Client: The target is a CRM domain-containing protein from Gammaproteobacteria: MNSADKKKLRAQAHSLKPVIMIGQSGLTAAVLAEIELALNSHELIKVRIRAEREDRKLISEKICADTGAELIQSIGQIAVIYRLNPDK

The starting design is an 88-residue minibinder: SNEIIRELEKAEKELKKEYKRIGEPYVPPEMIKQFKMMMRRSRRLINRLKKAKGEEFKKLAAQLFAYVEMIRAFLEMLQAHKERLLNQ

The two are predicted to dock like this:
């Protein structure tokens, strides 16, 4: 995805509320399934990752690797991810 | 390479069998839609994997194995829902 497309998505994400919270249990298969359902429904979502900075980076990278989503923005505990749903 | 693809296609068939054993009458309509979208996505990823080489193949294979586990977790949620309906 190019830089202009990411800028548009960051602007769209500004008003979104987090739809998924990742807590003490971390990134489980069940949590990934919830993220998958949200990406299918909304394409652009916010995920809150309640972890320390180094762990947050690893978790967001694994989410994107496992779902094929692209990281659009990372601010504090919030990761904004995007994946086109061609079946929508 | 060929063994990985065969293993993933076998997993795809088994996921379809697991879903069929649950039975669509016990599955909420939105979840039927979600399952079918996830199976279409898994098929698209398998088709890309068949064309991929080297590092791209390794990345796609890892993504697909994780995706199979995401679908399995989703099916476990559907099975739990069915069991709650039957215990009413």
């Amino acid at each position: 995805m190019n830089s202009a497309d990411k800028k548009k998505l960051r602007a769209q994400a500004h008003s979104l509320k987090p739809v998924i919270m990742i807590g003490q249990s971390g990134l489980t298969a069940a949590v990934l399934a919830e993220i998958e359902l949200a990406l299918n429904s909304h394409e652009l979502i916010k995920v809150r990752i309640r972890a320390e900075r180094e762990d947050r980076k690893l978790i967001s990278e694994k989410i994107c690797a496992d779902t094929g989503a692209e990281l659009i923005q990372s601010i504090g505990q919030i990761a904004v991810i995007y994946r086109l749903n061609p079946d929508k | 390479s060929n063994e990985i693809i065969r293993e993933l296609e076998k997993a795809e068939k088994e996921l379809k069998k697991e879903y069929k054993r649950i039975g669509e009458p016990y599955v909420p309509p939105e979840m039927i839609k979600q399952f079918k979208m996830m199976m279409r996505r898994s098929r698209r990823l398998i088709n890309r994997l068949k064309k991929a080489k080297g590092e791209e193949f390794k990345k796609l294979a890892a993504q697909l194995f994780a995706y199979v586990e995401m679908i399995r977790a989703f099916l476990e949620m559907l099975q739990a829902h069915k069991e709650r309906l039957l215990n009413q």

Where do they meet?

Consultant: Binder helices 2 and 3 cover a helical stretch of the target from A29 to S41, the patch from A65 to G68, and loop residues R83 to D87. All structures and outcomes here are computed, with no experimental confirmation.

Client: The first candidate has A66S and M70I in helix 3. A66 rests on target D66, and M70 on target L32 and D66. What happens to binding?

Consultant: It likely rises sharply, and this becomes the incumbent. S66 hydrogen-bonds to target D66, while I70 adds target E36 to its packing. A hydroxyl suits a carboxylate, but either change could be responsible.

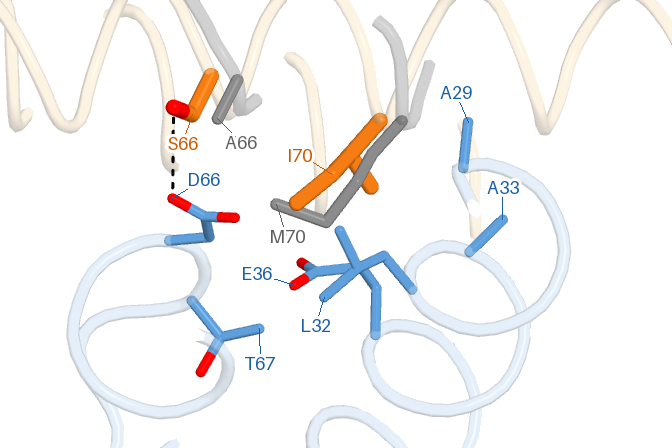
M70I and A66S near target L32, E36 and D66, with old side chains gray, new ones orange and target residues blue. Only one of the repeated predictions is pictured each time, with dashes for its possible hydrogen bonds; the text counts only contacts that most of the models share.

Client: R41 hydrogen-bonds to the target's T67 backbone and lies against its R83; Y67 hydrogen-bonds to target E36. What is your verdict on R41H with Y67F?

Consultant: Unfavourable; predicted binding falls steeply. H41 only grazes the target, and F67 packs without a hydroxyl. Losing those hydrogen bonds probably outweighs any relief from separating the arginines.

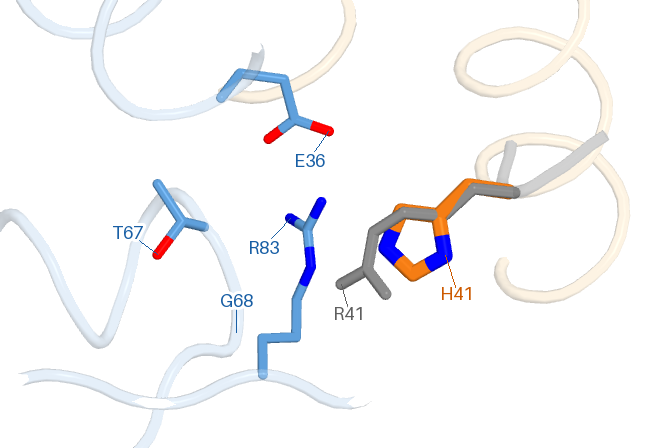
R41H near target E36, T67 and R83.

Client: R44 touches target P86 and forms a salt bridge with its D87; A73 sits against target A29. Could R44S with A73G weaken the interaction?

Consultant: Yes, likely by a lot. No reliable complex emerges. Serine cannot supply the charge, and glycine may loosen the helix.

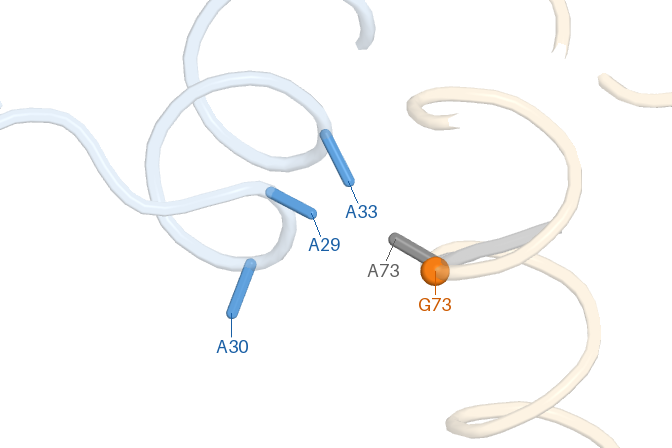
A73G near target A29, A30 and A33.

Client: Is M31L with A73Q an upgrade or a downgrade? M31 brushes target L37, and A73 meets target A29.

Consultant: A large predicted downgrade, with the binder's placement uncertain. Glutamine may crowd a spot suited to alanine, though M31L could contribute.

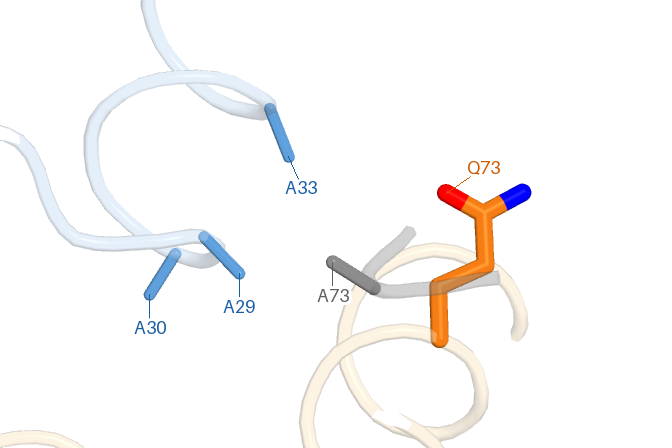
A73Q near target A29, A30 and A33.

Client: M31G and M37N alter that light touch on target L37 and a contact with target D87. Would binding be unaffected?

Consultant: No, it is expected to drop sharply. G31 has no lasting contact, while N37 hydrogen-bonds to target N40 and N85. Those bonds may not repay the lost methionine packing, or glycine may destabilize helix 2.

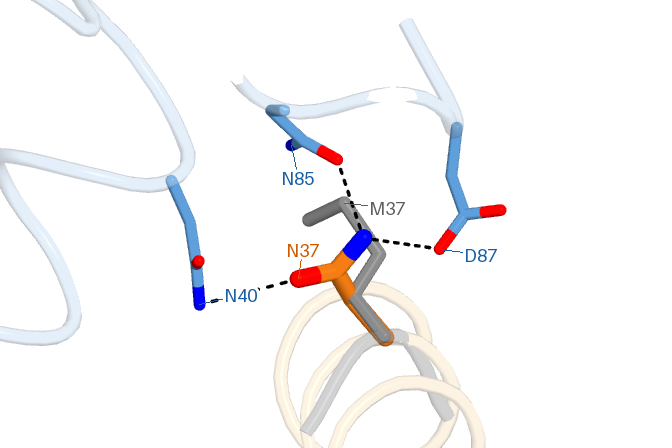
M37N near target N40, N85 and D87.

Client: E30 skims target S41, and Q63 now skims target A65 to G68. Does E30R with Q63N leave binding unchanged?

Consultant: No, predicted binding goes far down. R30 leaves the target, and N63 still grazes its A65 and G68. Such faint contacts don't explain the loss.

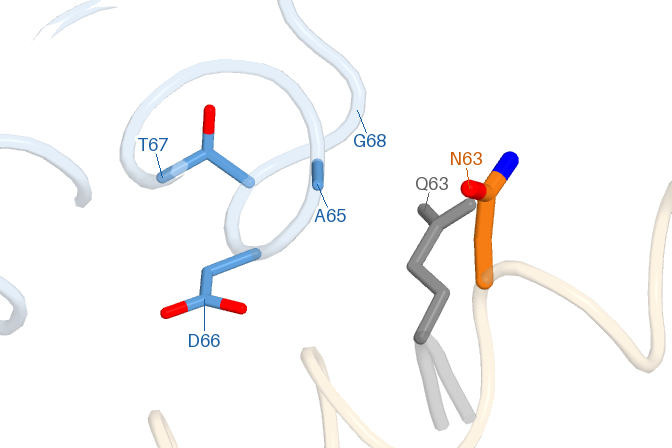
Q63N near target A65 to G68.

Client: R40 forms a salt bridge with target D87, and F74 leans on target L37. What happens with R40V and F74I?

Consultant: Binding likely stays put, so the incumbent remains. V40 hardly reaches D87, while I74 covers target A33 and L37. The bridge may be dispensable, or the added packing may offset its loss.

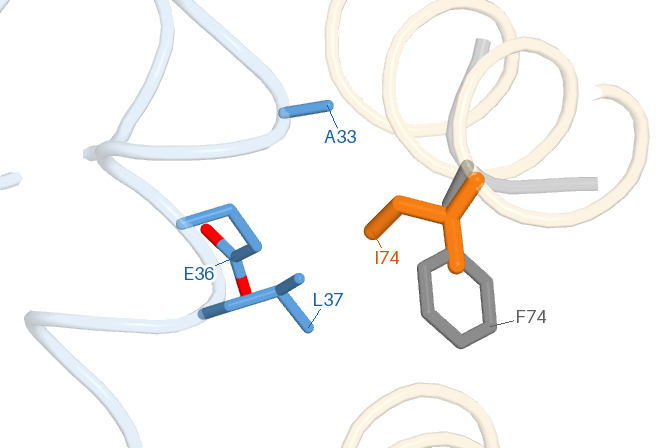
F74I near target A33, E36 and L37.

Client: Your verdict on R44E with Q63S, replacing a bridge to target D87 and a light touch around target D66?

Consultant: Strongly unfavourable for predicted binding, with no dependable arrangement. Glutamate plausibly repels D87, though Q63S is untested alone.

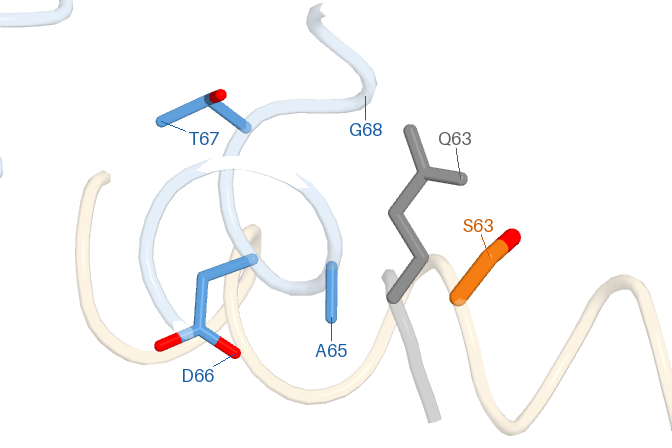
Q63S, laid onto the earlier design's pose, near target A65 to G68.

Client: Could Q63M with A73F weaken things? The old residues graze target A65 to G68 and rest on target A29, respectively.

Consultant: Yes, likely severely, and the docking becomes uncertain. Every replacement of A73 so far shares that fate, suggesting alanine fits closely, although each comes with another change.

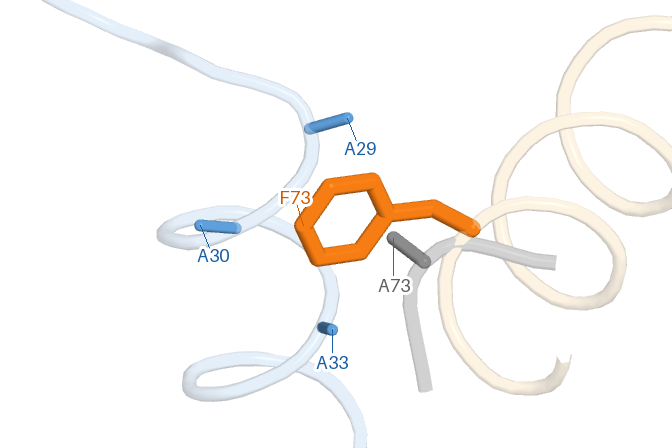
A73F near target A29, A30 and A33.

Client: Is E30R with F74L an upgrade or a downgrade? E30 brushes target S41, and F74 packs against target L37.

Consultant: Neither; a sideways move in the prediction. R30 loses contact, while L74 keeps L37 and binder M31 settles against it too. Position 74 apparently needs no aromatic ring. E30R looks tolerated, which casts suspicion on Q63N earlier.

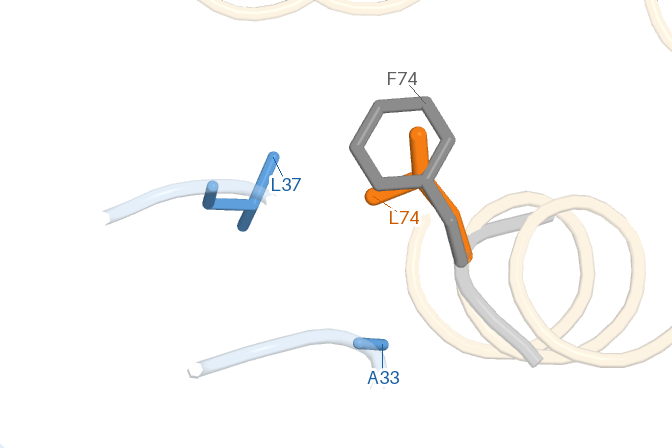
F74L near target A33 and L37.

Client: Q34 hydrogen-bonds to the target's N40, S41 and L37 backbone, while E30 just reaches target S41. Would E30Q with Q34Y leave binding unaffected?

Consultant: No, predicted binding drops heavily. Q30 makes no stable contact. Y34 packs against L37 and N40 but hydrogen-bonds only to S41. Glutamine's amide, both donor and acceptor, probably serves this polar cluster better.

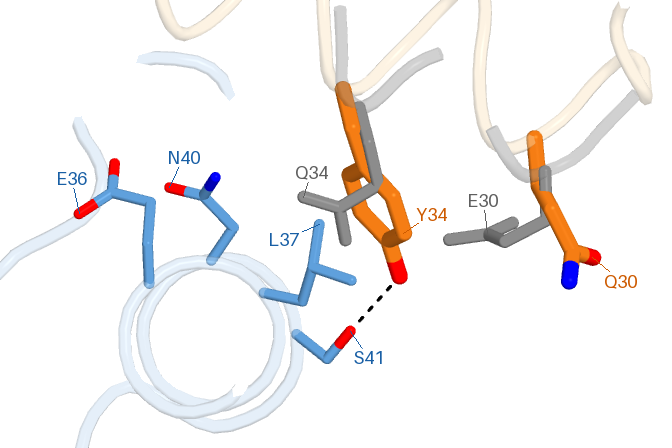
Q34Y and E30Q near target L37, N40 and S41.

Client: Does R44K with Q63A leave binding unchanged? R44 meets target P86 and D87, and Q63 lies lightly by target D66.

Consultant: No, it likely falls a long way, with no trustworthy pose. Lysine keeps the charge, so arginine's reach and shape may matter, or Q63A may do the damage.

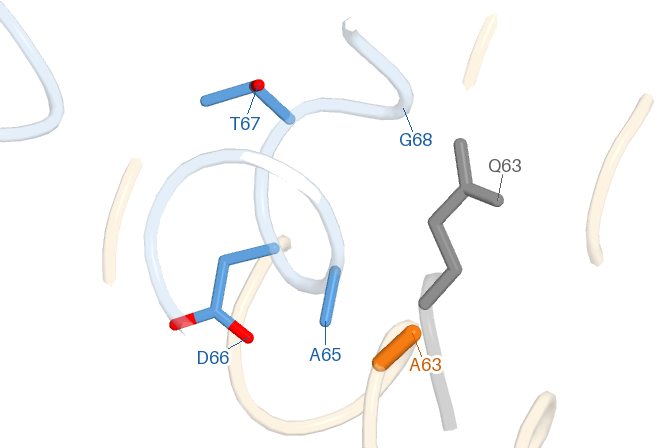
Q63A near target A65 to G68.

Client: R40 pairs with target D87, and I70 nestles among target L32, E36 and D66. What happens with R40H and I70F?

Consultant: Binding likely plunges, and no convincing complex forms. Since valine seems tolerated at 40, I suspect the ring at 70 is too bulky.

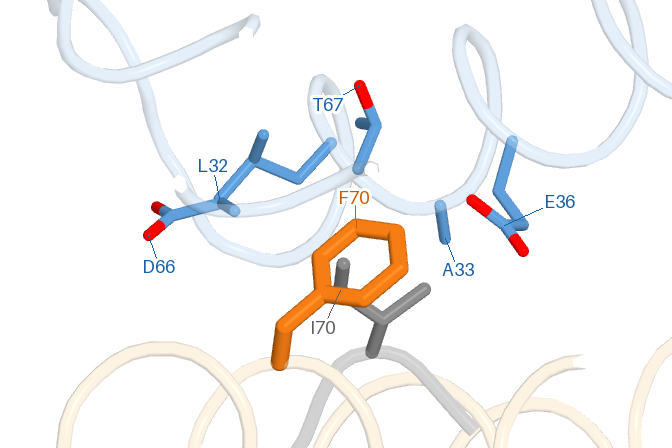
I70F near target L32, E36 and D66.

Client: M39 in helix 2 and H81 in helix 3 make no lasting target contact. Your verdict on M39I with H81R?

Consultant: Favourable; predicted binding plainly rises, making this the incumbent. Neither new residue engages the target, so contacts don't explain it. An effect on the binder's own fold is possible.

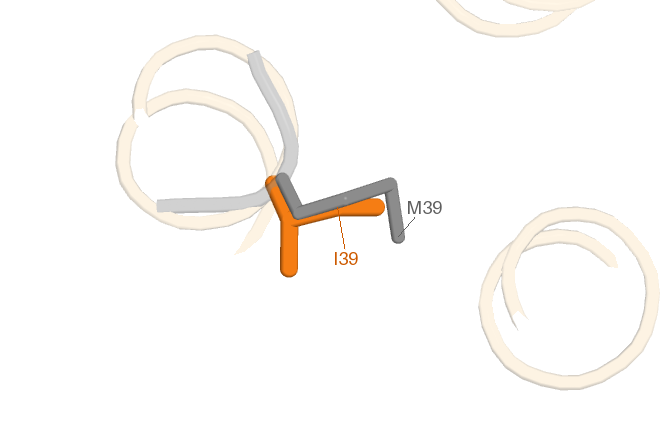
M39I, with no target residue close enough to draw.

Client: R41 hydrogen-bonds to the target's T67 backbone, and S66 to target D66. Could R41Q with S66L weaken the interaction?

Consultant: Yes, likely by a wide margin. Q41 disengages, and L66 packs against target L32 and D66 without a hydrogen bond. Binder I70 also slips off D66. Nonpolar bulk seems a poor substitute for those bonds.

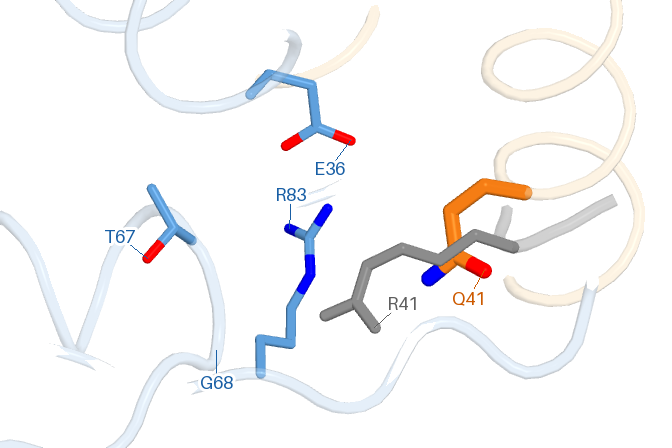
R41Q near target E36, T67 and R83.

Client: Is R41Y with Q63L an upgrade or a downgrade? R41 meets target T67 and R83, and Q63 grazes target A65 to G68.

Consultant: A large predicted downgrade. Y41 keeps the backbone bond, and L63 packs against target T67 and G68. But binder Q34 loses its bonds to target L37 and S41, and binder F74 leaves L37, suggesting the interface shifts.

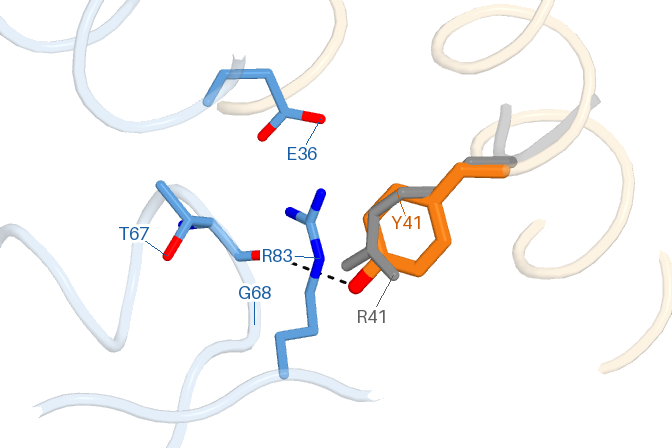
R41Y near target E36, T67 and R83.

Client: M37 now lies against target N40 and D87, and Q63 still grazes the target's D66 patch. Would M37I with Q63K leave binding unaffected?

Consultant: No, it is expected to drop. I37 keeps N40 but loses D87, and K63 remains peripheral. Methionine's reach may matter, since asparagine also loses D87.

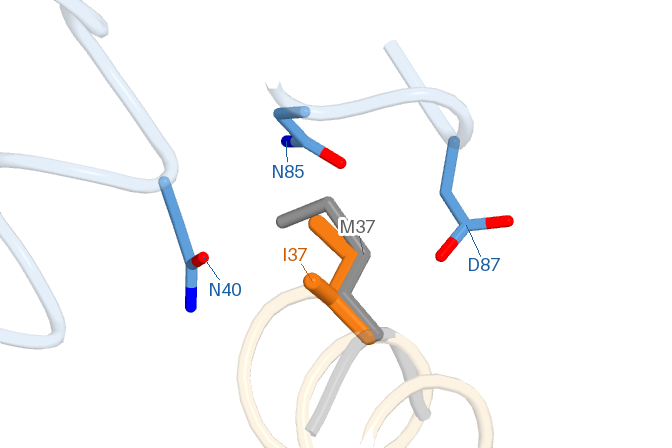
M37I near target N40, N85 and D87.

Client: Which design is best overall?

Consultant: The one carrying A66S, M70I, M39I and H81R, predicted to bind far better than the start, with a confidently modelled interface: SNEIIRELEKAEKELKKEYKRIGEPYVPPEMIKQFKMMIRRSRRLINRLKKAKGEEFKKLAAQLFSYVEIIRAFLEMLQARKERLLNQ

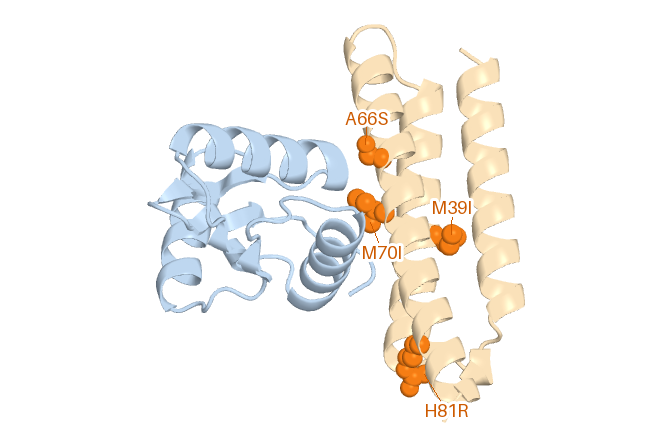
The final complex, with the target pale blue, the binder pale orange and changed side chains as orange spheres.

Client: What does this target want from a binder?

Consultant: On helix 2, the predictions favor an amide at Q34 for target L37, N40 and S41, and a long, flexible M37 spanning target N40 and D87. They favor arginines at 41, for the target's T67 backbone, and at 44, for its D87.

On helix 3, they favor hydroxyls at S66 and Y67 for target D66 and E36, a branched hydrophobe at I70 against target L32, a small A73 against target A29, and a sizeable hydrophobe at 74 for target L37. Keep Q63, I39 and R81 too, although contacts don't explain their value.

Positions 30 and 40 look more forgiving. Avoid bulk at 66, 70 and 73, glycine in these helices, an acid at 44, and trading hydrogen bonds for packing. Because the changes come in pairs, each single-position preference remains an inference.